# Redesigning a minibinder against a DUF2218 protein

The target is a DUF2218 domain-containing protein from Roseobacteraceae, possibly just one domain of it: MQLHSTFSTQRGGRYLSALCHHFGRKVEAWCDADTGWVTFPFGRCDLKQDVSGLRLVISATSQADLDRVVQVVTSHLERFAFLEHPELEWNHPAETSPSAMSEPTPHH

The starting design is a 77-residue minibinder: QRLAEAVEEFFRRQFGSVEAFRRWLAENGGKRWTAREYAEQLARVAERAQGDRASPDSYSDYRDFFYNLVEDLRERQ

Computed backbone of the complex, before any changes:
């Protein structure tokens, strides 16, 4: 199960590093300048940043665990990005997939 | 001044009071501190303000936050 979020900022590298090093004191985490990941007992967060912002992908095996990862990551990012007042929206990745079989095809 | 305002807002939101920070500022506000020194000092103030609810990780959590806040504000100037 996955959720995605994007935070538009020019400080994505700062927040990426802050999150990965902070969590890395307690759980397995890693980052370089542009990418990183954090592995919680209940799920995982993958991070990528560029000039447009910070992209986050959260994964877990149950909805309850997915909600836990969302809460932990959101609260910490809100704290590290305190000056920018982030408002994260978490979205499912498959909503606009080209292979969406339930949509009618008007070309024919 | 921008740092002091940001720290005040954090204390207000986190603890419901800015008194611990304002006391620290009155005693230490005229001194020059590195970002690391600010973070360490403010983390001790915040840990003390949290009181009996502090965990073994509270100091390092606040230090990481304040260090990031100081560095972020310096980059905005």
């Amino acid at each position: 199960m996955q959720l995605h979020s994007t935070f538009s900022t020019q400080r994505g590298g700062r927040y990426l590093s802050a999150l990965c090093h902070h969590f890395g004191r307690k759980v397995e985490a890693w980052c370089d300048a542009d990418t990183g990941w954090v592995t919680f007992p209940f799920g995982r967060c993958d991070l990528k940043q560029d000039v447009s912002g910070l992209r986050l992908v959260i994964s877990a095996t149950s909805q309850a665990d997915l909600d836990r990862v969302v809460q932990v990551v959101t609260s910490h990012l809100e704290r590290f990005a305190f000056l920018e007042h982030p408002e994260l929206e978490w979205n499912h990745p498959a909503e606009t997939s080209p292979s969406a079989m339930s949509e009618p095809t008007p070309h024919h | 001044q921008r740092l002091a305002e940001a720290v005040e807002e954090f204390f207000r939101r986190q603890f419901g009071s800015v008194e611990a920070f304002r006391r620290w500022l009155a005693e230490n506000g005229g001194k020059r501190w590195t970002a690391r020194e600010y973070a360490e000092q403010l983390a001790r103030v915040a840990e003390r303000a949290q009181g009996d609810r502090a965990s073994p990780d509270s100091y390092s959590d606040y230090r990481d936050f304040f260090y990031n806040l100081v560095e972020d504000l310096r980059e905005r100037q």

The site is mostly helical. The target presents basic Arg11, Arg14, Arg25, Lys26 and Arg79, acidic Glu84, polar Tyr15 and His22, and hydrophobic Phe80, Phe82 and Leu83. The starting binder meets it with helices 1 and 4.

Every structure and every effect on binding here is computed, not measured. Each round makes one change to the current lead, the best design so far.

## Round 1: p.Asp64Leu

Is the p.Asp64Leu variant predicted to bind more strongly?

Result: No, its predicted binding is far weaker. In helix 4, Asp64 forms a salt bridge with the target's Arg25, hydrogen-bonds to His22 and rests against Phe80. Leucine can make neither polar interaction, which probably explains why no reliable complex emerges.

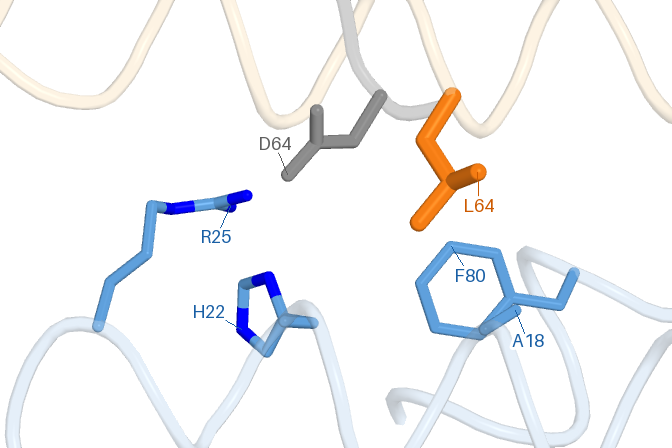
p.Asp64Leu beside target His22, Arg25 and Phe80, with the old side chain gray, the new one orange and target residues blue. Here and below, any dashes link polar atoms that lie close in one sampled model; the text follows the consensus of the predictions, so the two can differ.

## Round 2: p.Arg76Gln

Is p.Arg76Gln a better binder, a worse one, or equivalent?

Result: A worse binder, by prediction. Arg76, late in helix 4, lies against the target's Arg11 and Leu83 and pairs with Glu84. Glutamine touches only Arg11. Binder Asp61 gains bonds to target His22 and Lys26, while binder Asp72 leaves Leu83. Arginine's attractions apparently outweigh its repulsion from Arg11.

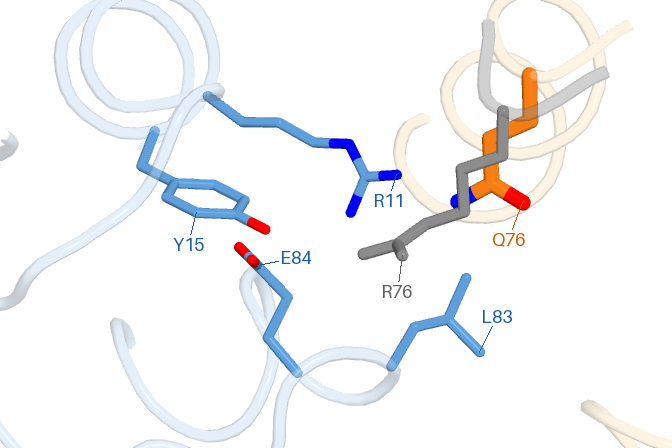
p.Arg76Gln with target Arg11, Leu83 and Glu84.

## Round 3: p.Arg76Val

Should we worry that p.Arg76Val might wreck binding?

Result: Yes, binding is predicted to worsen greatly. The binder finds no dependable position on the target. Short, uncharged valine presumably cannot replace arginine's reach to the target's Leu83 and Glu84. The starting design remains the current lead.

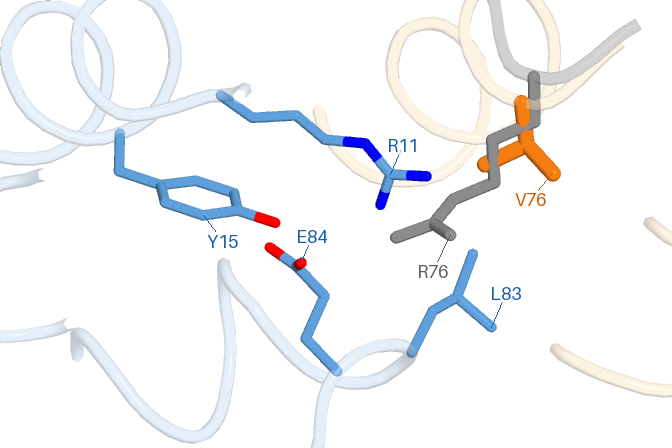
p.Arg76Val with target Arg11, Leu83 and Glu84.

## Round 4: p.Val7Pro

Does p.Val7Pro strengthen predicted binding?

Result: Yes, the modelled binding is far stronger. Val7, in helix 1, has no steady target contact, whereas proline sits against the target's Arg79. Binder Glu8 gains a salt bridge to Arg79 and binder Val18 reaches target Leu83, although binder Asp61 leaves His22. Proline often disrupts helices, and here it may reshape helix 1 to face the target better. This becomes the current lead.

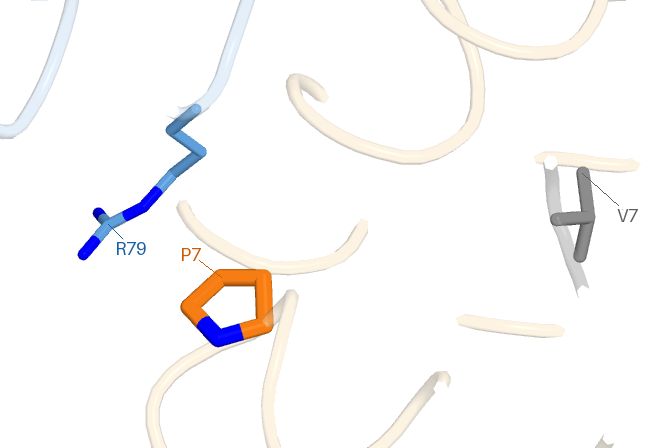
p.Val7Pro near target Arg79, with the old binder laid onto the new pose.

## Round 5: p.Asp64Ser

How does p.Asp64Ser compare: better, worse or equivalent?

Result: Much worse in the prediction, with no trustworthy complex. Serine is polar, but shorter than aspartate and unable to form its salt bridge with the target's Arg25. Taken with leucine, this suggests that position 64 needs the negative charge.

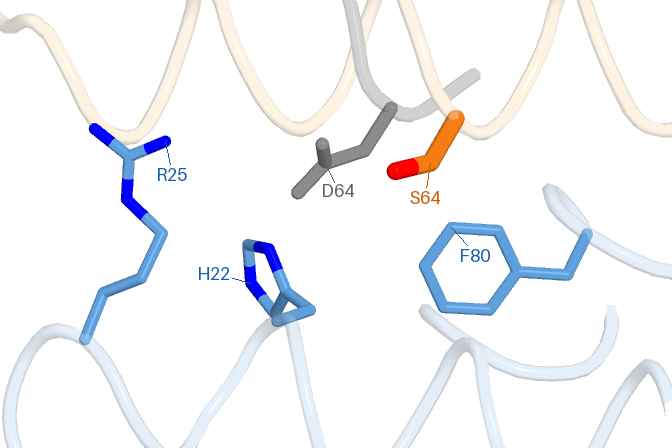
p.Asp64Ser with target His22, Arg25 and Phe80.

## Round 6: p.Arg76Val

With Pro7 in place, is p.Arg76Val cause for concern?

Result: Yes, binding is predicted to worsen, though less severely than before. A complex forms, but valine keeps none of arginine's contacts with the target's Arg11, Leu83 and Glu84. Binder Asp72 gains contact with Arg11 and a salt bridge to target Arg14, seemingly too little to compensate.

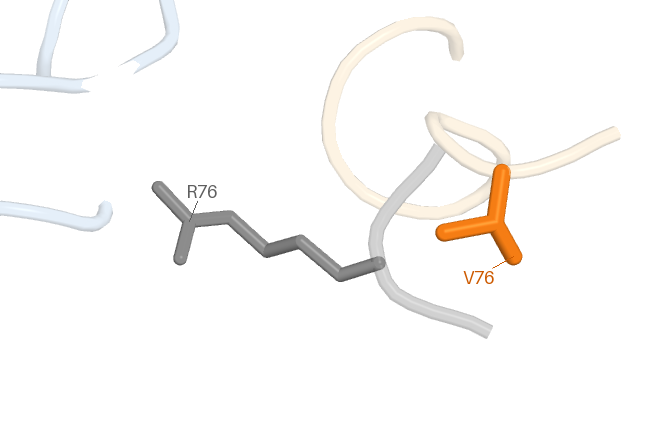
p.Arg76Val, with the old binder laid onto the new pose and no target residue close enough to be drawn.

## Round 7: p.Arg76Tyr

Is p.Arg76Tyr expected to bind more tightly?

Result: No, it is expected to bind more weakly. Tyrosine touches the target's Arg11, Leu83 and Glu84, with hydrogen bonds to Arg11 and Glu84. Binder Asn68 and Asp72 also gain polar contacts with target Arg14. These contacts do not readily explain the decline, but all three replacements for Arg76 lack its positive charge, which may suit Glu84.

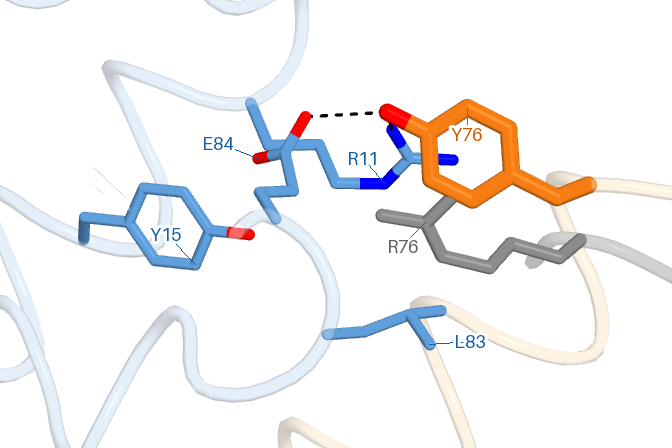
p.Arg76Tyr with target Arg11, Leu83 and Glu84.

## Round 8: p.Leu73Phe

Would you rate p.Leu73Phe better, worse or equivalent?

Result: A far worse binder, as modelled. Leu73, in helix 4, nestles against the target's Leu83, and with phenylalanine the complex cannot be placed with confidence. Both side chains are hydrophobic, so the larger, rigid ring may simply not fit.

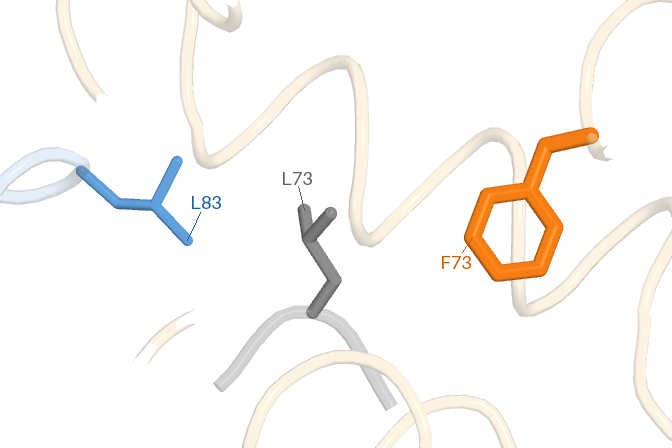
p.Leu73Phe near target Leu83, with the variant laid onto the earlier design's pose.

## Round 9: p.Asn68Gln

Might p.Asn68Gln damage binding?

Result: No, it is predicted to enhance it. In the current lead, Asn68 of helix 4 touches the target's Phe80 and hydrogen-bonds to its backbone. Glutamine, one carbon longer, still touches Phe80, reaches Ala18 and hydrogen-bonds to Arg14 instead. Binder Asp72 gains a salt bridge to Arg14 and contact with target Tyr15.

The extra reach seems to outweigh two losses, binder Asp64's hydrogen bond to His22 and binder Arg76's salt bridge to Glu84. Gln68 joins Pro7 in the current lead.

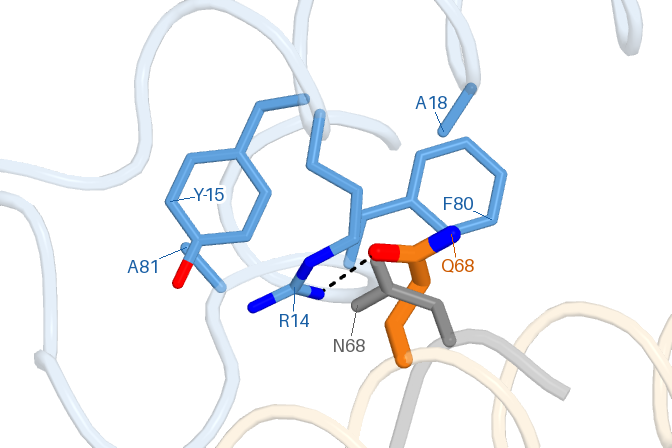
p.Asn68Gln with target Arg14, Tyr15, Ala18 and Phe80.

## Round 10: p.Phe65Tyr

Is p.Phe65Tyr predicted to bind more strongly?

Result: No, predicted binding falls sharply, and no convincing complex remains. Phe65, in helix 4, lies against the target's Arg79 and Phe82. Tyrosine adds just a hydroxyl, which may crowd this spot or be buried without a partner.

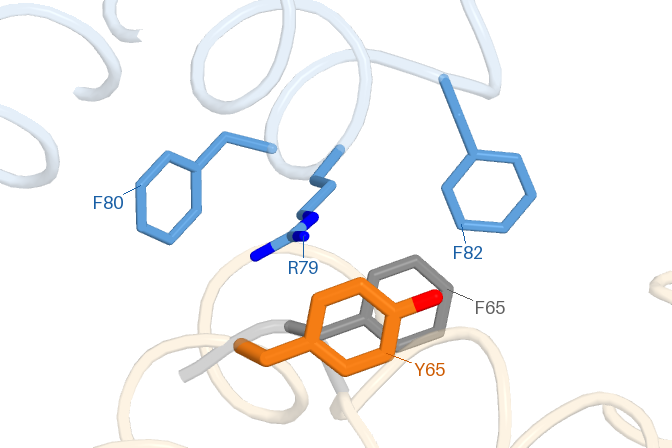
p.Phe65Tyr with target Arg79, Phe80 and Phe82.

## Round 11: p.Phe65Trp

Is p.Phe65Trp better, worse or equivalent?

Result: Far worse by prediction, again without a reliable pose. Tryptophan, like tyrosine, is larger than phenylalanine and carries a polar group. The space beside the target's Arg79 and Phe82 appears to suit a plain, smaller ring.

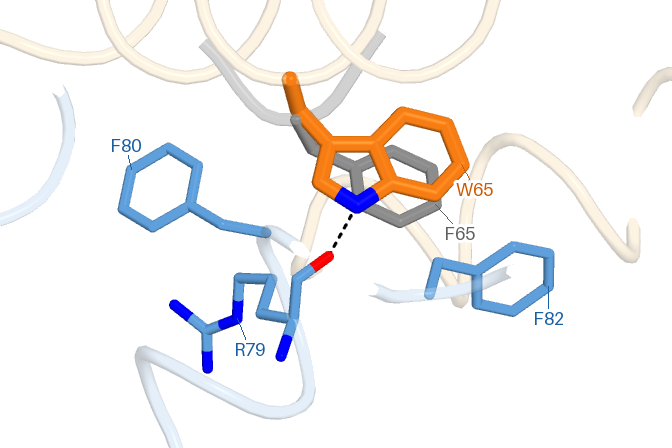
p.Phe65Trp with target Arg79, Phe80 and Phe82.

## Round 12: p.Asp61Arg

Should p.Asp61Arg worry us?

Result: Yes, binding is predicted to suffer badly. Asp61, in helix 4, now forms a salt bridge with the target's Arg25. Reversing its charge probably turns attraction into repulsion, and the binding arrangement becomes uncertain.

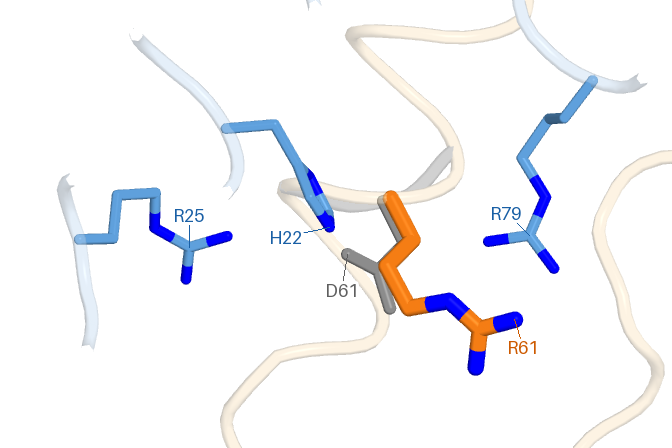
p.Asp61Arg near target His22, Arg25 and Arg79, with the variant laid onto the earlier design's pose.

## Round 13: p.Phe11Ile

Does p.Phe11Ile improve predicted binding?

Result: No, the computed binding is much weaker. In the current lead, Phe11 of helix 1 meets the target's Phe82, but isoleucine makes no lasting target contact. Binder Val18 shifts from Leu83 to Phe82, and binder Asp72 loses its packing against Tyr15. The aromatic ring may help hold the whole interface in position.

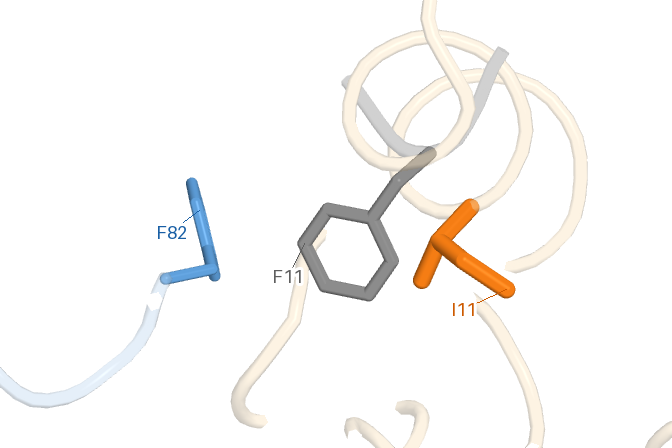
p.Phe11Ile with target Phe82.

## Round 14: p.Gln68Leu

What is your verdict on p.Gln68Leu: better, worse or equivalent?

Result: A much worse binder in the model. Leucine still touches the target's Ala18 and Phe80, but lies against Arg14 without glutamine's hydrogen bond. Binder Asp61 loses its bridge to Arg25 and binder Asp72 leaves Tyr15, though binder Asp64 regains its bond to His22. Position 68 seems to need a polar tip as well as length.

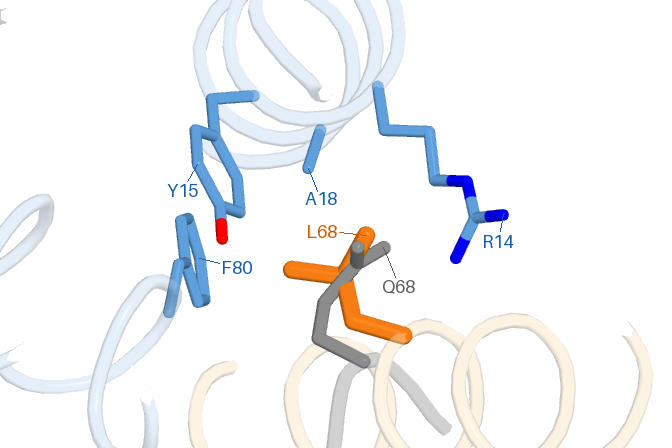
p.Gln68Leu with target Arg14, Tyr15, Ala18 and Phe80.

## Round 15: p.Glu8Ala

Is there reason to fear p.Glu8Ala?

Result: Yes, binding is predicted to weaken greatly. Glu8, in helix 1, touches the target's Phe82 and pairs with Arg79. Alanine keeps the Phe82 contact, and nothing shifts elsewhere, so the missing salt bridge is the likely cause.

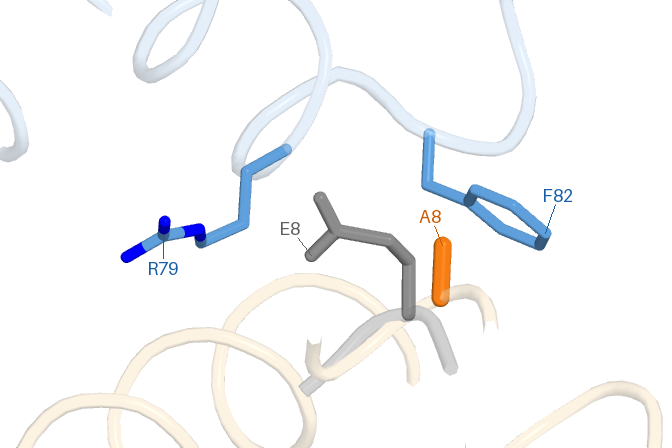
p.Glu8Ala with target Arg79 and Phe82.

## Round 16: p.Asp72Glu

Is p.Asp72Glu expected to bind more strongly?

Result: Yes, its predicted binding is stronger. Asp72, in helix 4, forms salt bridges with the target's Arg11 and Arg14, hydrogen-bonds to Tyr15 and touches Leu83, despite the like charge of nearby Glu84. Glutamate keeps these contacts, except that packing replaces the Arg14 bridge.

Elsewhere, binder Asp57 settles against Lys26, binder Gln68 leans on Arg14, and binder Asp64 recovers its bond to His22. The longer side chain may let the helix seat more fully. Glu72 is carried into the current lead.

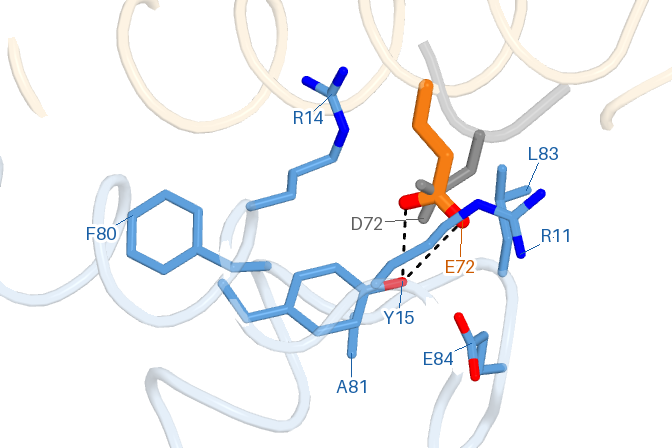
p.Asp72Glu with target Arg11, Arg14, Tyr15, Leu83 and Glu84.

## Round 17: p.Asp61Arg

With Glu72 present, is p.Asp61Arg better, worse or equivalent?

Result: Far worse in the prediction, with no dependable complex. Asp61 now only grazes the target's His22, so a lost salt bridge cannot explain this. More plausibly, in both backgrounds, a bulky positive side chain is unwelcome near the target's Arg25 and Lys26.

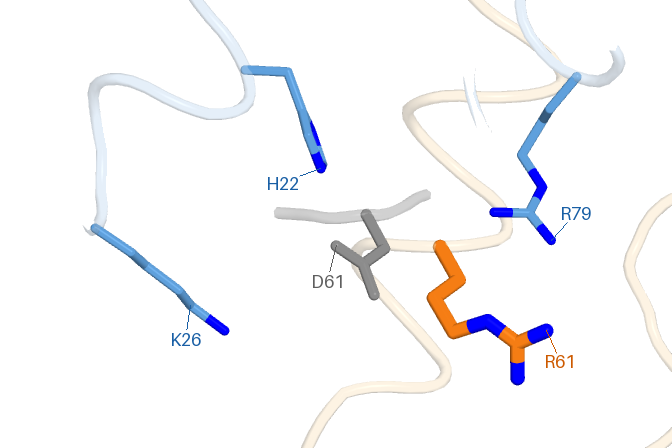
p.Asp61Arg with target His22, Lys26 and Arg79.

## The final design and what this target wants

The best design combines p.Val7Pro, p.Asn68Gln and p.Asp72Glu. Its modelled interface is confident, and its predicted binding is far stronger than at the start.

Final sequence: QRLAEAPEEFFRRQFGSVEAFRRWLAENGGKRWTAREYAEQLARVAERAQGDRASPDSYSDYRDFFYQLVEELRERQ

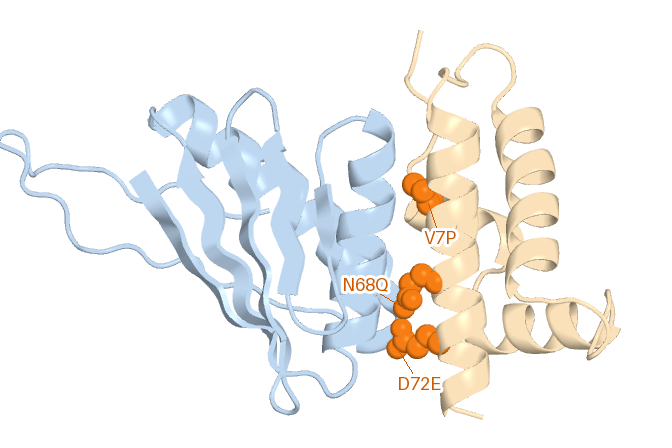
The final complex, with the target pale blue, the binder pale orange and side chains that differ from the start as orange spheres.

The predictions favor acidic binder residues facing the target's basic ones: Glu8 at Arg79, Asp64 at Arg25 and Glu72 at Arg11. Binder Asp57 also pairs with Lys26, and binder Glu71 and Glu75 with Arg14, though these three were never varied.

For the target's Phe82 and Leu83, they favor closely fitted hydrophobic partners, with phenylalanine at binder positions 11 and 65 and leucine at 73. They also prefer proline at binder position 7 beside Arg79, a long polar amide at 68 between Arg14 and Phe80, and arginine at 76 beside Glu84.

On these predictions, avoid neutralizing binder positions 8, 64 or 76, placing arginine at 61, enlarging 65 or 73, shrinking 11, or removing the polar tip at 68.